# Mutations in an antibody Fv designed against a TfoX N-terminal domain-containing protein

The target was a TfoX N-terminal domain-containing protein from Haematobacter.

Target sequence: MGEWQGSAMAWETGLEQLLREDMEPFGHFGERRMFGGLAFFRQGNMMAGLISRGIFYRIGKAAAPAALALPGVSPFQMGRMRALGGIVLLGDEAAGDDMIRGDLLAQAIRFTDSLPAK

Starting Fv, with heavy (HC) and light (LC) chains each numbered sequentially: VH: EVQLVQSGAEVKKPGESLKISCKGSGYTFTSYLIGWVRQMPGKGLEWMGDISPRISYTTYSEKFKVQVTISADKSISTAYLQWSSLKASDTAMYYCARAMIGITSSGSERGEYWGQGTLVTVSS VL: DIVMTQTPLSLSVTPGQPASISCRSSQSFLDSNGYTYLHWYLQKPGQSPQLLIYKVSNRASGVPDRFSGSGSGTDFTLKISRVEAEDVGVYYCSQRNYRPITFGQGTKVEIK

Predicted starting complex, target first:
Amino acid sequence: MGEWQGSAMAWETGLEQLLREDMEPFGHFGERRMFGGLAFFRQGNMMAGLISRGIFYRIGKAAAPAALALPGVSPFQMGRMRALGGIVLLGDEAAGDDMIRGDLLAQAIRFTDSLPAK
Amino acid sequence: EVQLVQSGAEVKKPGESLKISCKGSGYTFTSYLIGWVRQMPGKGLEWMGDISPRISYTTYSEKFKVQVTISADKSISTAYLQWSSLKASDTAMYYCARAMIGITSSGSERGEYWGQGTLVTVSS
Amino acid sequence: DIVMTQTPLSLSVTPGQPASISCRSSQSFLDSNGYTYLHWYLQKPGQSPQLLIYKVSNRASGVPDRFSGSGSGTDFTLKISRVEAEDVGVYYCSQRNYRPITFGQGTKVEIK
Repeated sequence: MGEWQGSAMAWETGLEQLLREDMEPFGHFGERRMFGGLAFFRQGNMMAGLISRGIFYRIGKAAAPAALALPGVSPFQMGRMRALGGIVLLGDEAAGDDMIRGDLLAQAIRFTDSLPAK
Repeated sequence: EVQLVQSGAEVKKPGESLKISCKGSGYTFTSYLIGWVRQMPGKGLEWMGDISPRISYTTYSEKFKVQVTISADKSISTAYLQWSSLKASDTAMYYCARAMIGITSSGSERGEYWGQGTLVTVSS
Repeated sequence: DIVMTQTPLSLSVTPGQPASISCRSSQSFLDSNGYTYLHWYLQKPGQSPQLLIYKVSNRASGVPDRFSGSGSGTDFTLKISRVEAEDVGVYYCSQRNYRPITFGQGTKVEIK
């Protein structure tokens, strides 16, 4: 009980700033606090977000294998929403790599744009 | 200094193809979106779409989605706007523009830049 | 698509007098502390559009302080405190919160 660090320090402010700056050229994204993190939505579909371990990107099942070969990228599942699939996590130490962040964000935007708006 | 230089004016006939260019210099080309804007004679500005040159991902206005192709060649820092079959109603000024803020931290240089425009005239 | 409606569409101003241009969106940009990417552009005669104001109220580099932007929700305003001859051209508001990016119809400003 006294070790609840997730909600107060669920993600780093520096990573949040990086992701928000990355997203700015693409316009407005809806956002919600969820699962001890911060999630961003594009046309009503979850696109990317932050947790204590890094930045997650929903790039789709087809793109995930290639992304998992990148440094610092690992599989990610959203608790009870594991059926979504195609979500990868860029670890907080590797998130300093502008090239990997840019590539993953563009893929996440491409994928979520292919989904029906909600 | 950041510059976007567009290809020269074009005079074409209906049914002809056309590819116009926008060459970026003075910045990291792959760090910014490039957008295309149409201005019909005597009319306002219309966003046609944009491209992320890093992965060649394009977003189109629905009005233009089947009318044009937006592409980029990052090896020469150049974005393109292309028609497979021009119509007289495509007569307009076409601008390219670089987004003010970059996609990555390498885009810490801020500013929105526009090309000089490419006049396309399509007449029979 | 979000429709941006400018008023007036044409404005004739005596040099040194103020001018005000209104831009109304068909959808509110109020959200959870989010940014409102409402921009103003000036297209001088024979030139490309140039960014004047970004994110409602921030002047782009090199823009004189006689230009100011304001507003929220659906209603936005560009003000020129004292119009000068170099301010002649067509002013556009634009929203970039949502795709497709859309522009207002333009407001032509002339010197009387």

All structures and outcomes below were predicted computationally, and none was tested by experiment.

## Design 1: HC R54W

HC R54W, in CDR-H2, likely left complex formation about the same. Neither Fv could be reliably placed on the target, so the exchange of a positive charge for an indole ring had no structural interpretation. The starting Fv remained the working design.

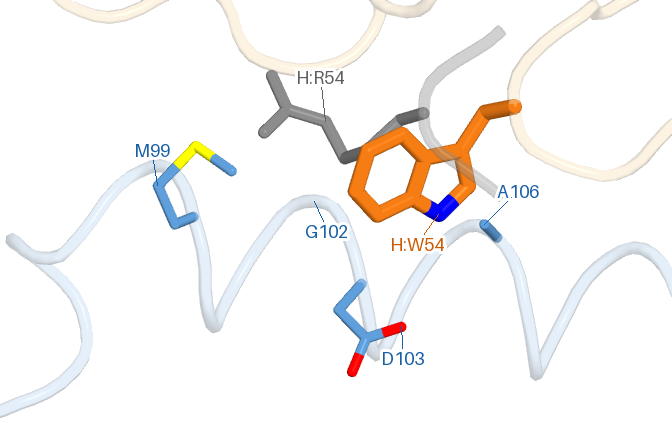
HC R54W, with the old side chain in gray, the new in orange, and target M99, G102, D103 and A106 in blue. These views use one predicted model apiece and draw its polar contacts as dashes; a bond that most other predictions lack is treated as absent in the text.

## Design 2: HC I103L

Following HC I103L, in CDR-H3, the complex showed impaired predicted binding. Leucine differs from isoleucine only in its branching, and no dependable contacts were available to explain the loss. Isoleucine was retained.

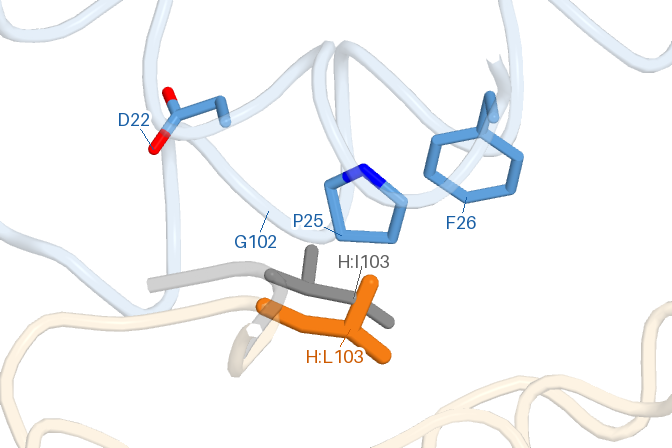
HC I103L with target D22, P25, F26 and G102.

## Design 3: LC N97H

When LC N97H was introduced into CDR-L3, the modelled complex was tighter, and the Fv took up a defined position. LC H97 formed a backbone-to-backbone hydrogen bond with target loop residue H28, made a second hydrogen bond to it and packed against it. The imidazole probably suited this site by combining polar atoms with a flat packing surface. This variant became the working design.

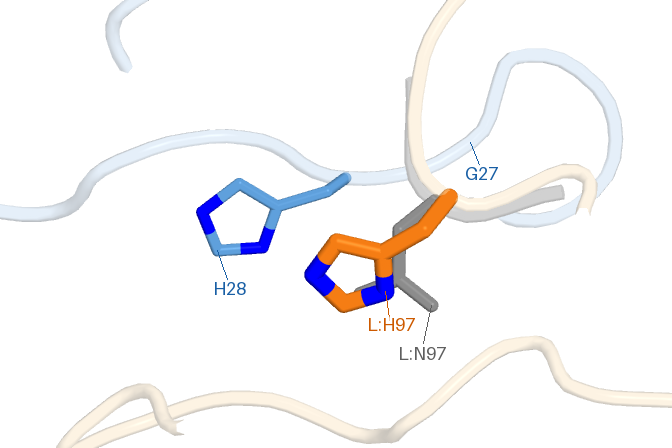
LC N97H with target G27 and H28.

## Design 4: HC R54H + LC K55R

For HC R54H + LC K55R, the predicted outcome was a loss of affinity. HC R54 had rested against target G102 and D103, forming a salt bridge with the latter, while LC K55 in CDR-L2 had paired with target E24. The variant could not be placed with certainty. Disruption of either salt bridge may have contributed, and neither mutation was kept.

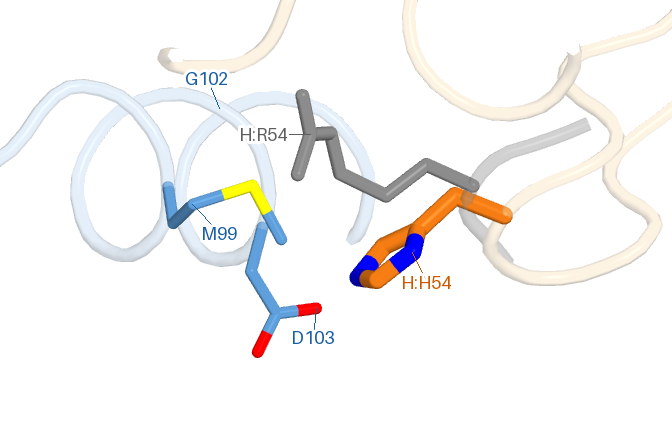
HC R54H with target M99, G102 and D103.

## Design 5: HC I55V + LC D31A

The computed verdict on HC I55V + LC D31A was much poorer binding. HC I55 in CDR-H2 had contacted target helix residues A106 and R110, and LC D31 in CDR-L1 had packed against and hydrogen-bonded to target H28. Both side chains became shorter, and no clear binding mode remained. Their separate costs were unresolved, and the pair was discarded.

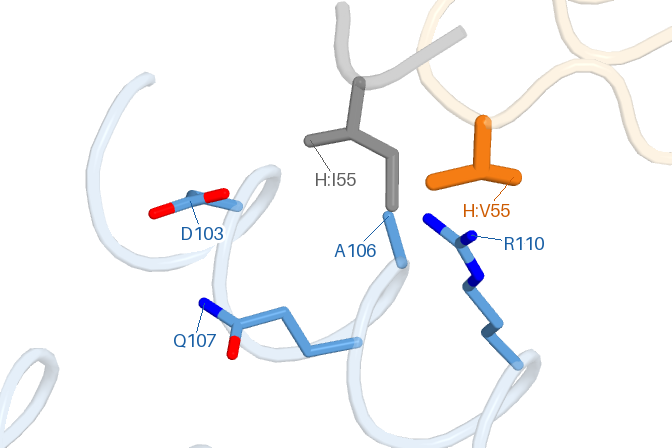
HC I55V with target D103, A106, Q107 and R110.

## Design 6: HC L33F

Predicted affinity for the HC L33F variant fell sharply. This CDR-H1 leucine had sat against target P25 and F26, whereas the variant had no settled orientation. The larger, rigid ring may have crowded a site that fitted an aliphatic side chain. Leucine was retained.

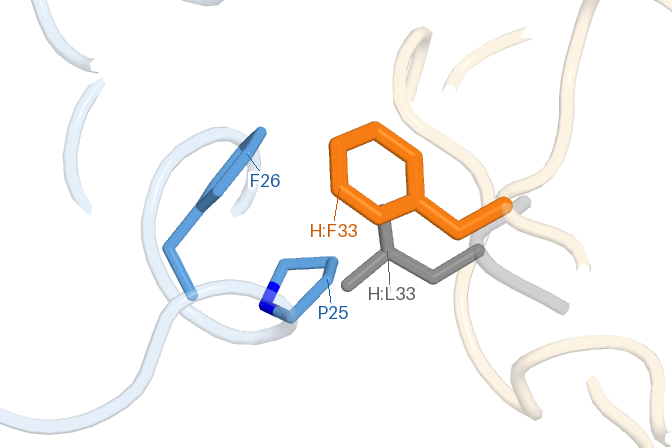
HC L33F with target P25 and F26.

## Design 7: LC H97L

LC H97L was predicted to strongly disfavor complex formation. Histidine had supplied both packing and hydrogen bonding at target H28, and with leucine the placement of the Fv became uncertain. Hydrophobic bulk alone appeared to be a poor substitute for the polar ring, so histidine stayed.

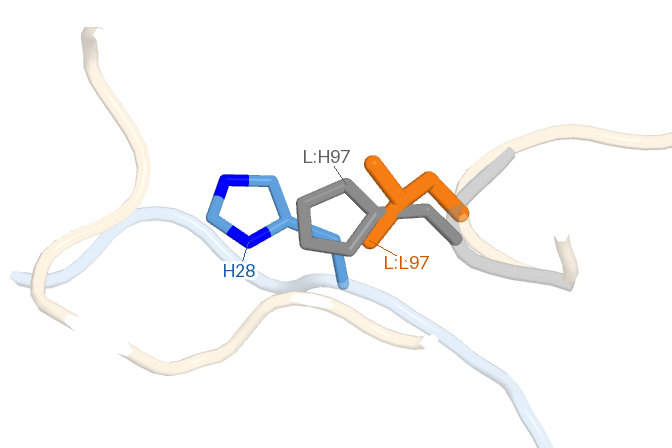
LC H97L with target H28.

## Design 8: HC S52F

Following HC S52F, in CDR-H2, the complex showed greatly improved predicted binding. Serine had only grazed target A106, whereas phenylalanine packed against it, plausibly filling the space above this small helix residue. In CDR-H3, HC S105 and HC S106 also gained hydrogen bonds to target E21 and D98, respectively. The mutation joined LC N97H in the working design.

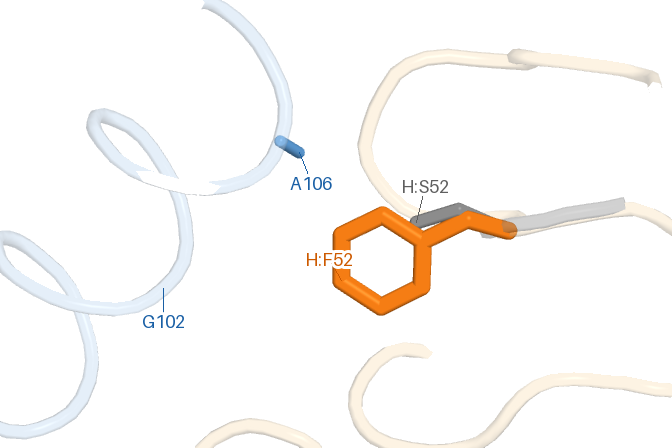
HC S52F with target G102 and A106.

## Design 9: HC I103Q

When HC I103Q was introduced, the modelled complex was weaker. Isoleucine had packed against target F26, but glutamine merely brushed target D22 and D98. Nearby, HC T104 lost its packing against target D98, and the hydrogen bonds from HC S105 and HC S106 disappeared. Together with design 2, this suggested that both the hydrophobicity and the shape of isoleucine mattered. The mutation was dropped.

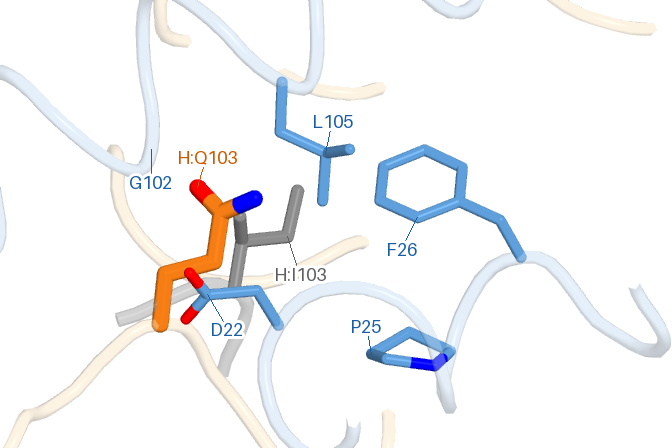
HC I103Q with target D22, P25, F26, G102 and L105.

## Design 10: HC R54Y + HC T104L

For HC R54Y + HC T104L, the prediction was reduced affinity. At HC 54, the salt bridge to target D103 gave way to packing against target M99, while the contact at HC 104 shifted from target D98 to G102. HC Y57 gained contact with target I109, but HC S105 and HC S106 lost their hydrogen bonds. The new packing apparently did not offset the polar losses, although neither mutation was tested alone. The working design was unchanged.

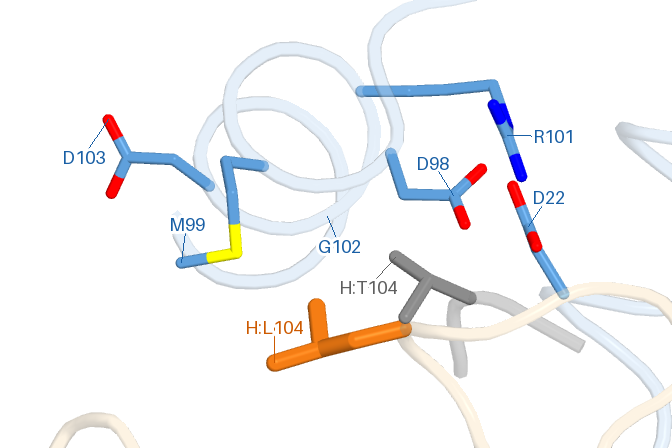
HC T104L with target D22, D98, M99, R101, G102 and D103.

## Design 11: HC Y57D

With HC Y57D, in CDR-H2, the computed verdict was far weaker binding. Tyrosine had lain against target R110 and D113 and hydrogen-bonded to the latter. Aspartate kept contact with target R110 and formed a salt bridge to it, and LC Y37 gained packing against target H28. These gains were probably outweighed by the loss of the ring and its hydrogen bond, perhaps with repulsion from target D113. The mutation was discarded.

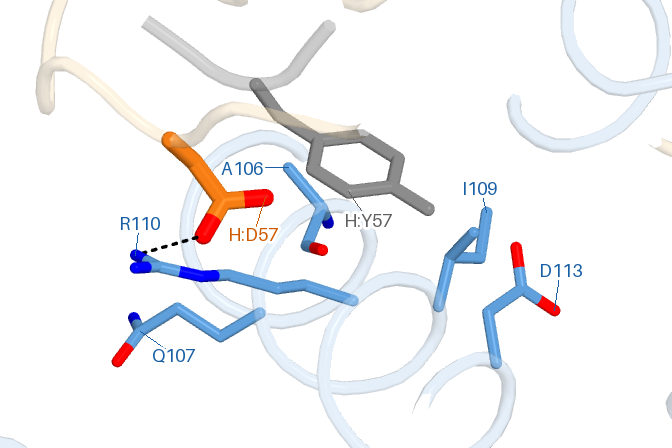
HC Y57D with target A106, Q107, I109, R110 and D113.

## Design 12: HC Y57W

Predicted affinity for the HC Y57W variant went down. Tryptophan spread across target F26, I109 and R110 but made no hydrogen bond to target D113. The bond from HC S105 to target E21 was also lost, as was a potentially repulsive approach of LC R99 to target R42. A broader ring seemed unable to replace the tyrosine hydroxyl, and tyrosine was kept.

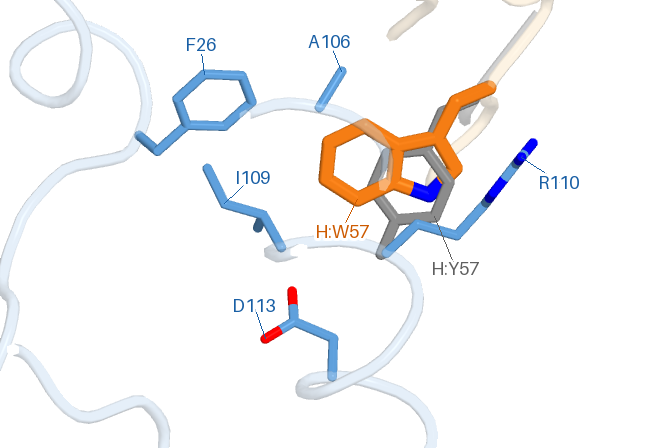
HC Y57W with target F26, A106, I109, R110 and D113.

## Design 13: HC S106N + LC R96Y

HC S106N + LC R96Y likely favored complex formation. HC S106 had hydrogen-bonded to target D98, and LC R96 in CDR-L3 to the backbone of target P25. Both bonds were lost: HC N106 made no persistent contact, and LC Y96 only skimmed target E24, G27 and H28.

Elsewhere, HC F52 reached target F26, HC R54 gained target G102, and HC I103 moved from target F26 to D22. HC T104 lost its packing against target D98, and HC S105 its bond to target E21. The mutated residues' own contacts did not explain the gain, which may have been indirect and could not be assigned to either one. Both entered the working design.

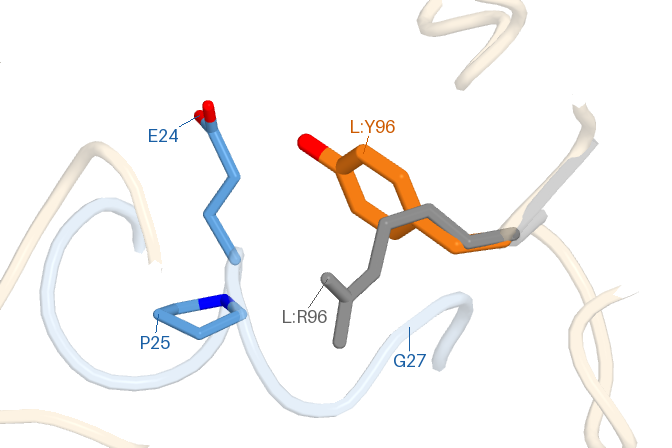
LC R96Y with target E24, P25 and G27.

## Design 14: HC F52D + HC Y57R

Following HC F52D + HC Y57R, predicted binding was severely impaired. HC F52 had covered target F26, G102 and A106, while HC Y57 had contacted target I109 and R110 and hydrogen-bonded to target D113. The variant had no reliable binding geometry. An aspartate facing a nonpolar patch or an arginine beside target R110 could each have been costly. Neither mutation was kept.

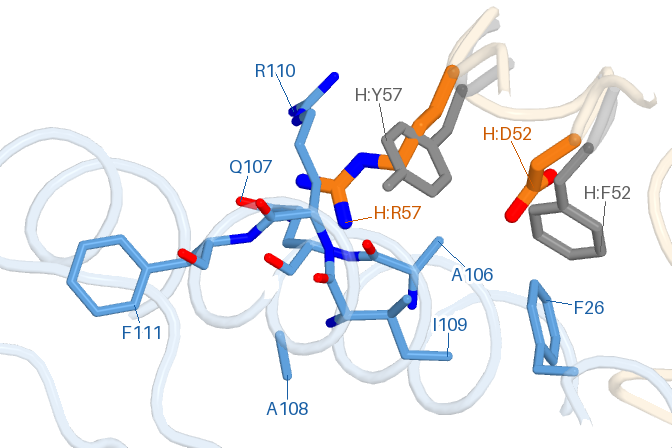
HC F52D + HC Y57R superimposed on the earlier design's pose, with target F26 and A106 through F111.

## Design 15: LC H97S

When LC H97S was introduced, the complex was predicted to be weaker. Serine preserved the backbone-to-backbone bond with target H28 but lost the second hydrogen bond and the packing, again suggesting a role for the imidazole. HC I103 returned from target D22 to F26, and HC T104 gained contacts with target D22 and D98, while HC F52 lost target F26 and HC R54 lost target G102. Histidine was retained.

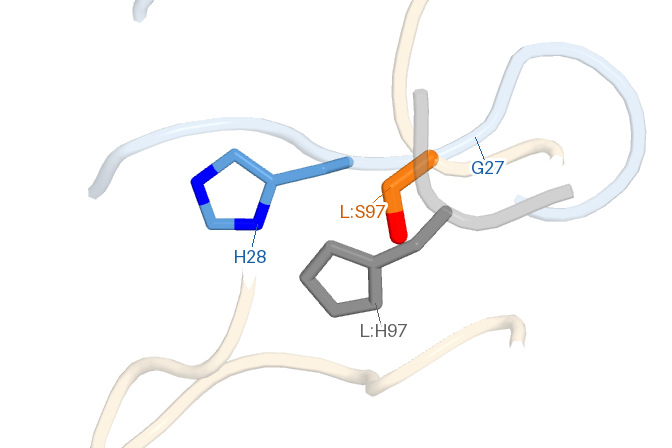
LC H97S with target G27 and H28.

## Final design and target preferences

Design 13 was the best overall, with far better predicted binding than the starting Fv. It carried HC S52F + HC S106N + LC R96Y + LC N97H.

Final sequence: VH: EVQLVQSGAEVKKPGESLKISCKGSGYTFTSYLIGWVRQMPGKGLEWMGDIFPRISYTTYSEKFKVQVTISADKSISTAYLQWSSLKASDTAMYYCARAMIGITSNGSERGEYWGQGTLVTVSS VL: DIVMTQTPLSLSVTPGQPASISCRSSQSFLDSNGYTYLHWYLQKPGQSPQLLIYKVSNRASGVPDRFSGSGSGTDFTLKISRVEAEDVGVYYCSQYHYRPITFGQGTKVEIK

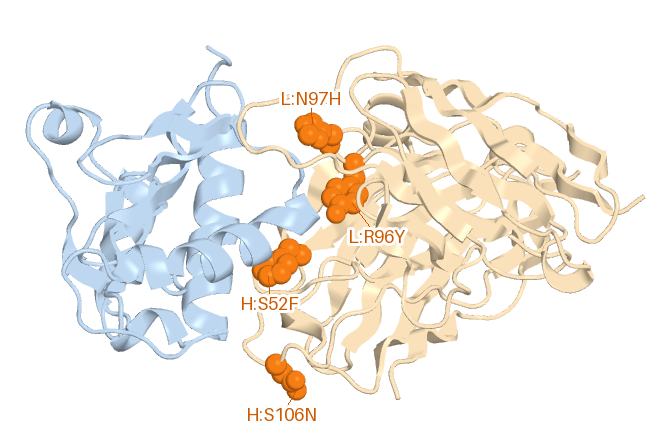
The final complex, with the target in pale blue, the Fv in pale orange and side chains differing from the start as orange spheres.

The final interface was modelled with confidence and centered on two target helices and the loop containing target H28. The predictions favored histidine at LC 97 to pack against and hydrogen-bond with that loop. On the nonpolar surface around target P25, F26, G102 and A106, they favored phenylalanine at HC 52, leucine at HC 33 and isoleucine at HC 103. Tyrosine was preferred at HC 57, where it combined packing against target I109 and R110 with a hydrogen bond to target D113.

Evidence from paired mutations was less direct. It supported keeping HC R54 and LC K55 opposite acidic target D103 and E24, retaining HC I55 and LC D31, and combining HC N106 with LC Y96. The predictions argued against an aromatic ring at HC 33, leucine or glutamine at HC 103, asparagine, leucine or serine at LC 97, and tryptophan at HC 57. They also disfavored replacing the CDR-H2 aromatics with charged residues, even where a new salt bridge formed.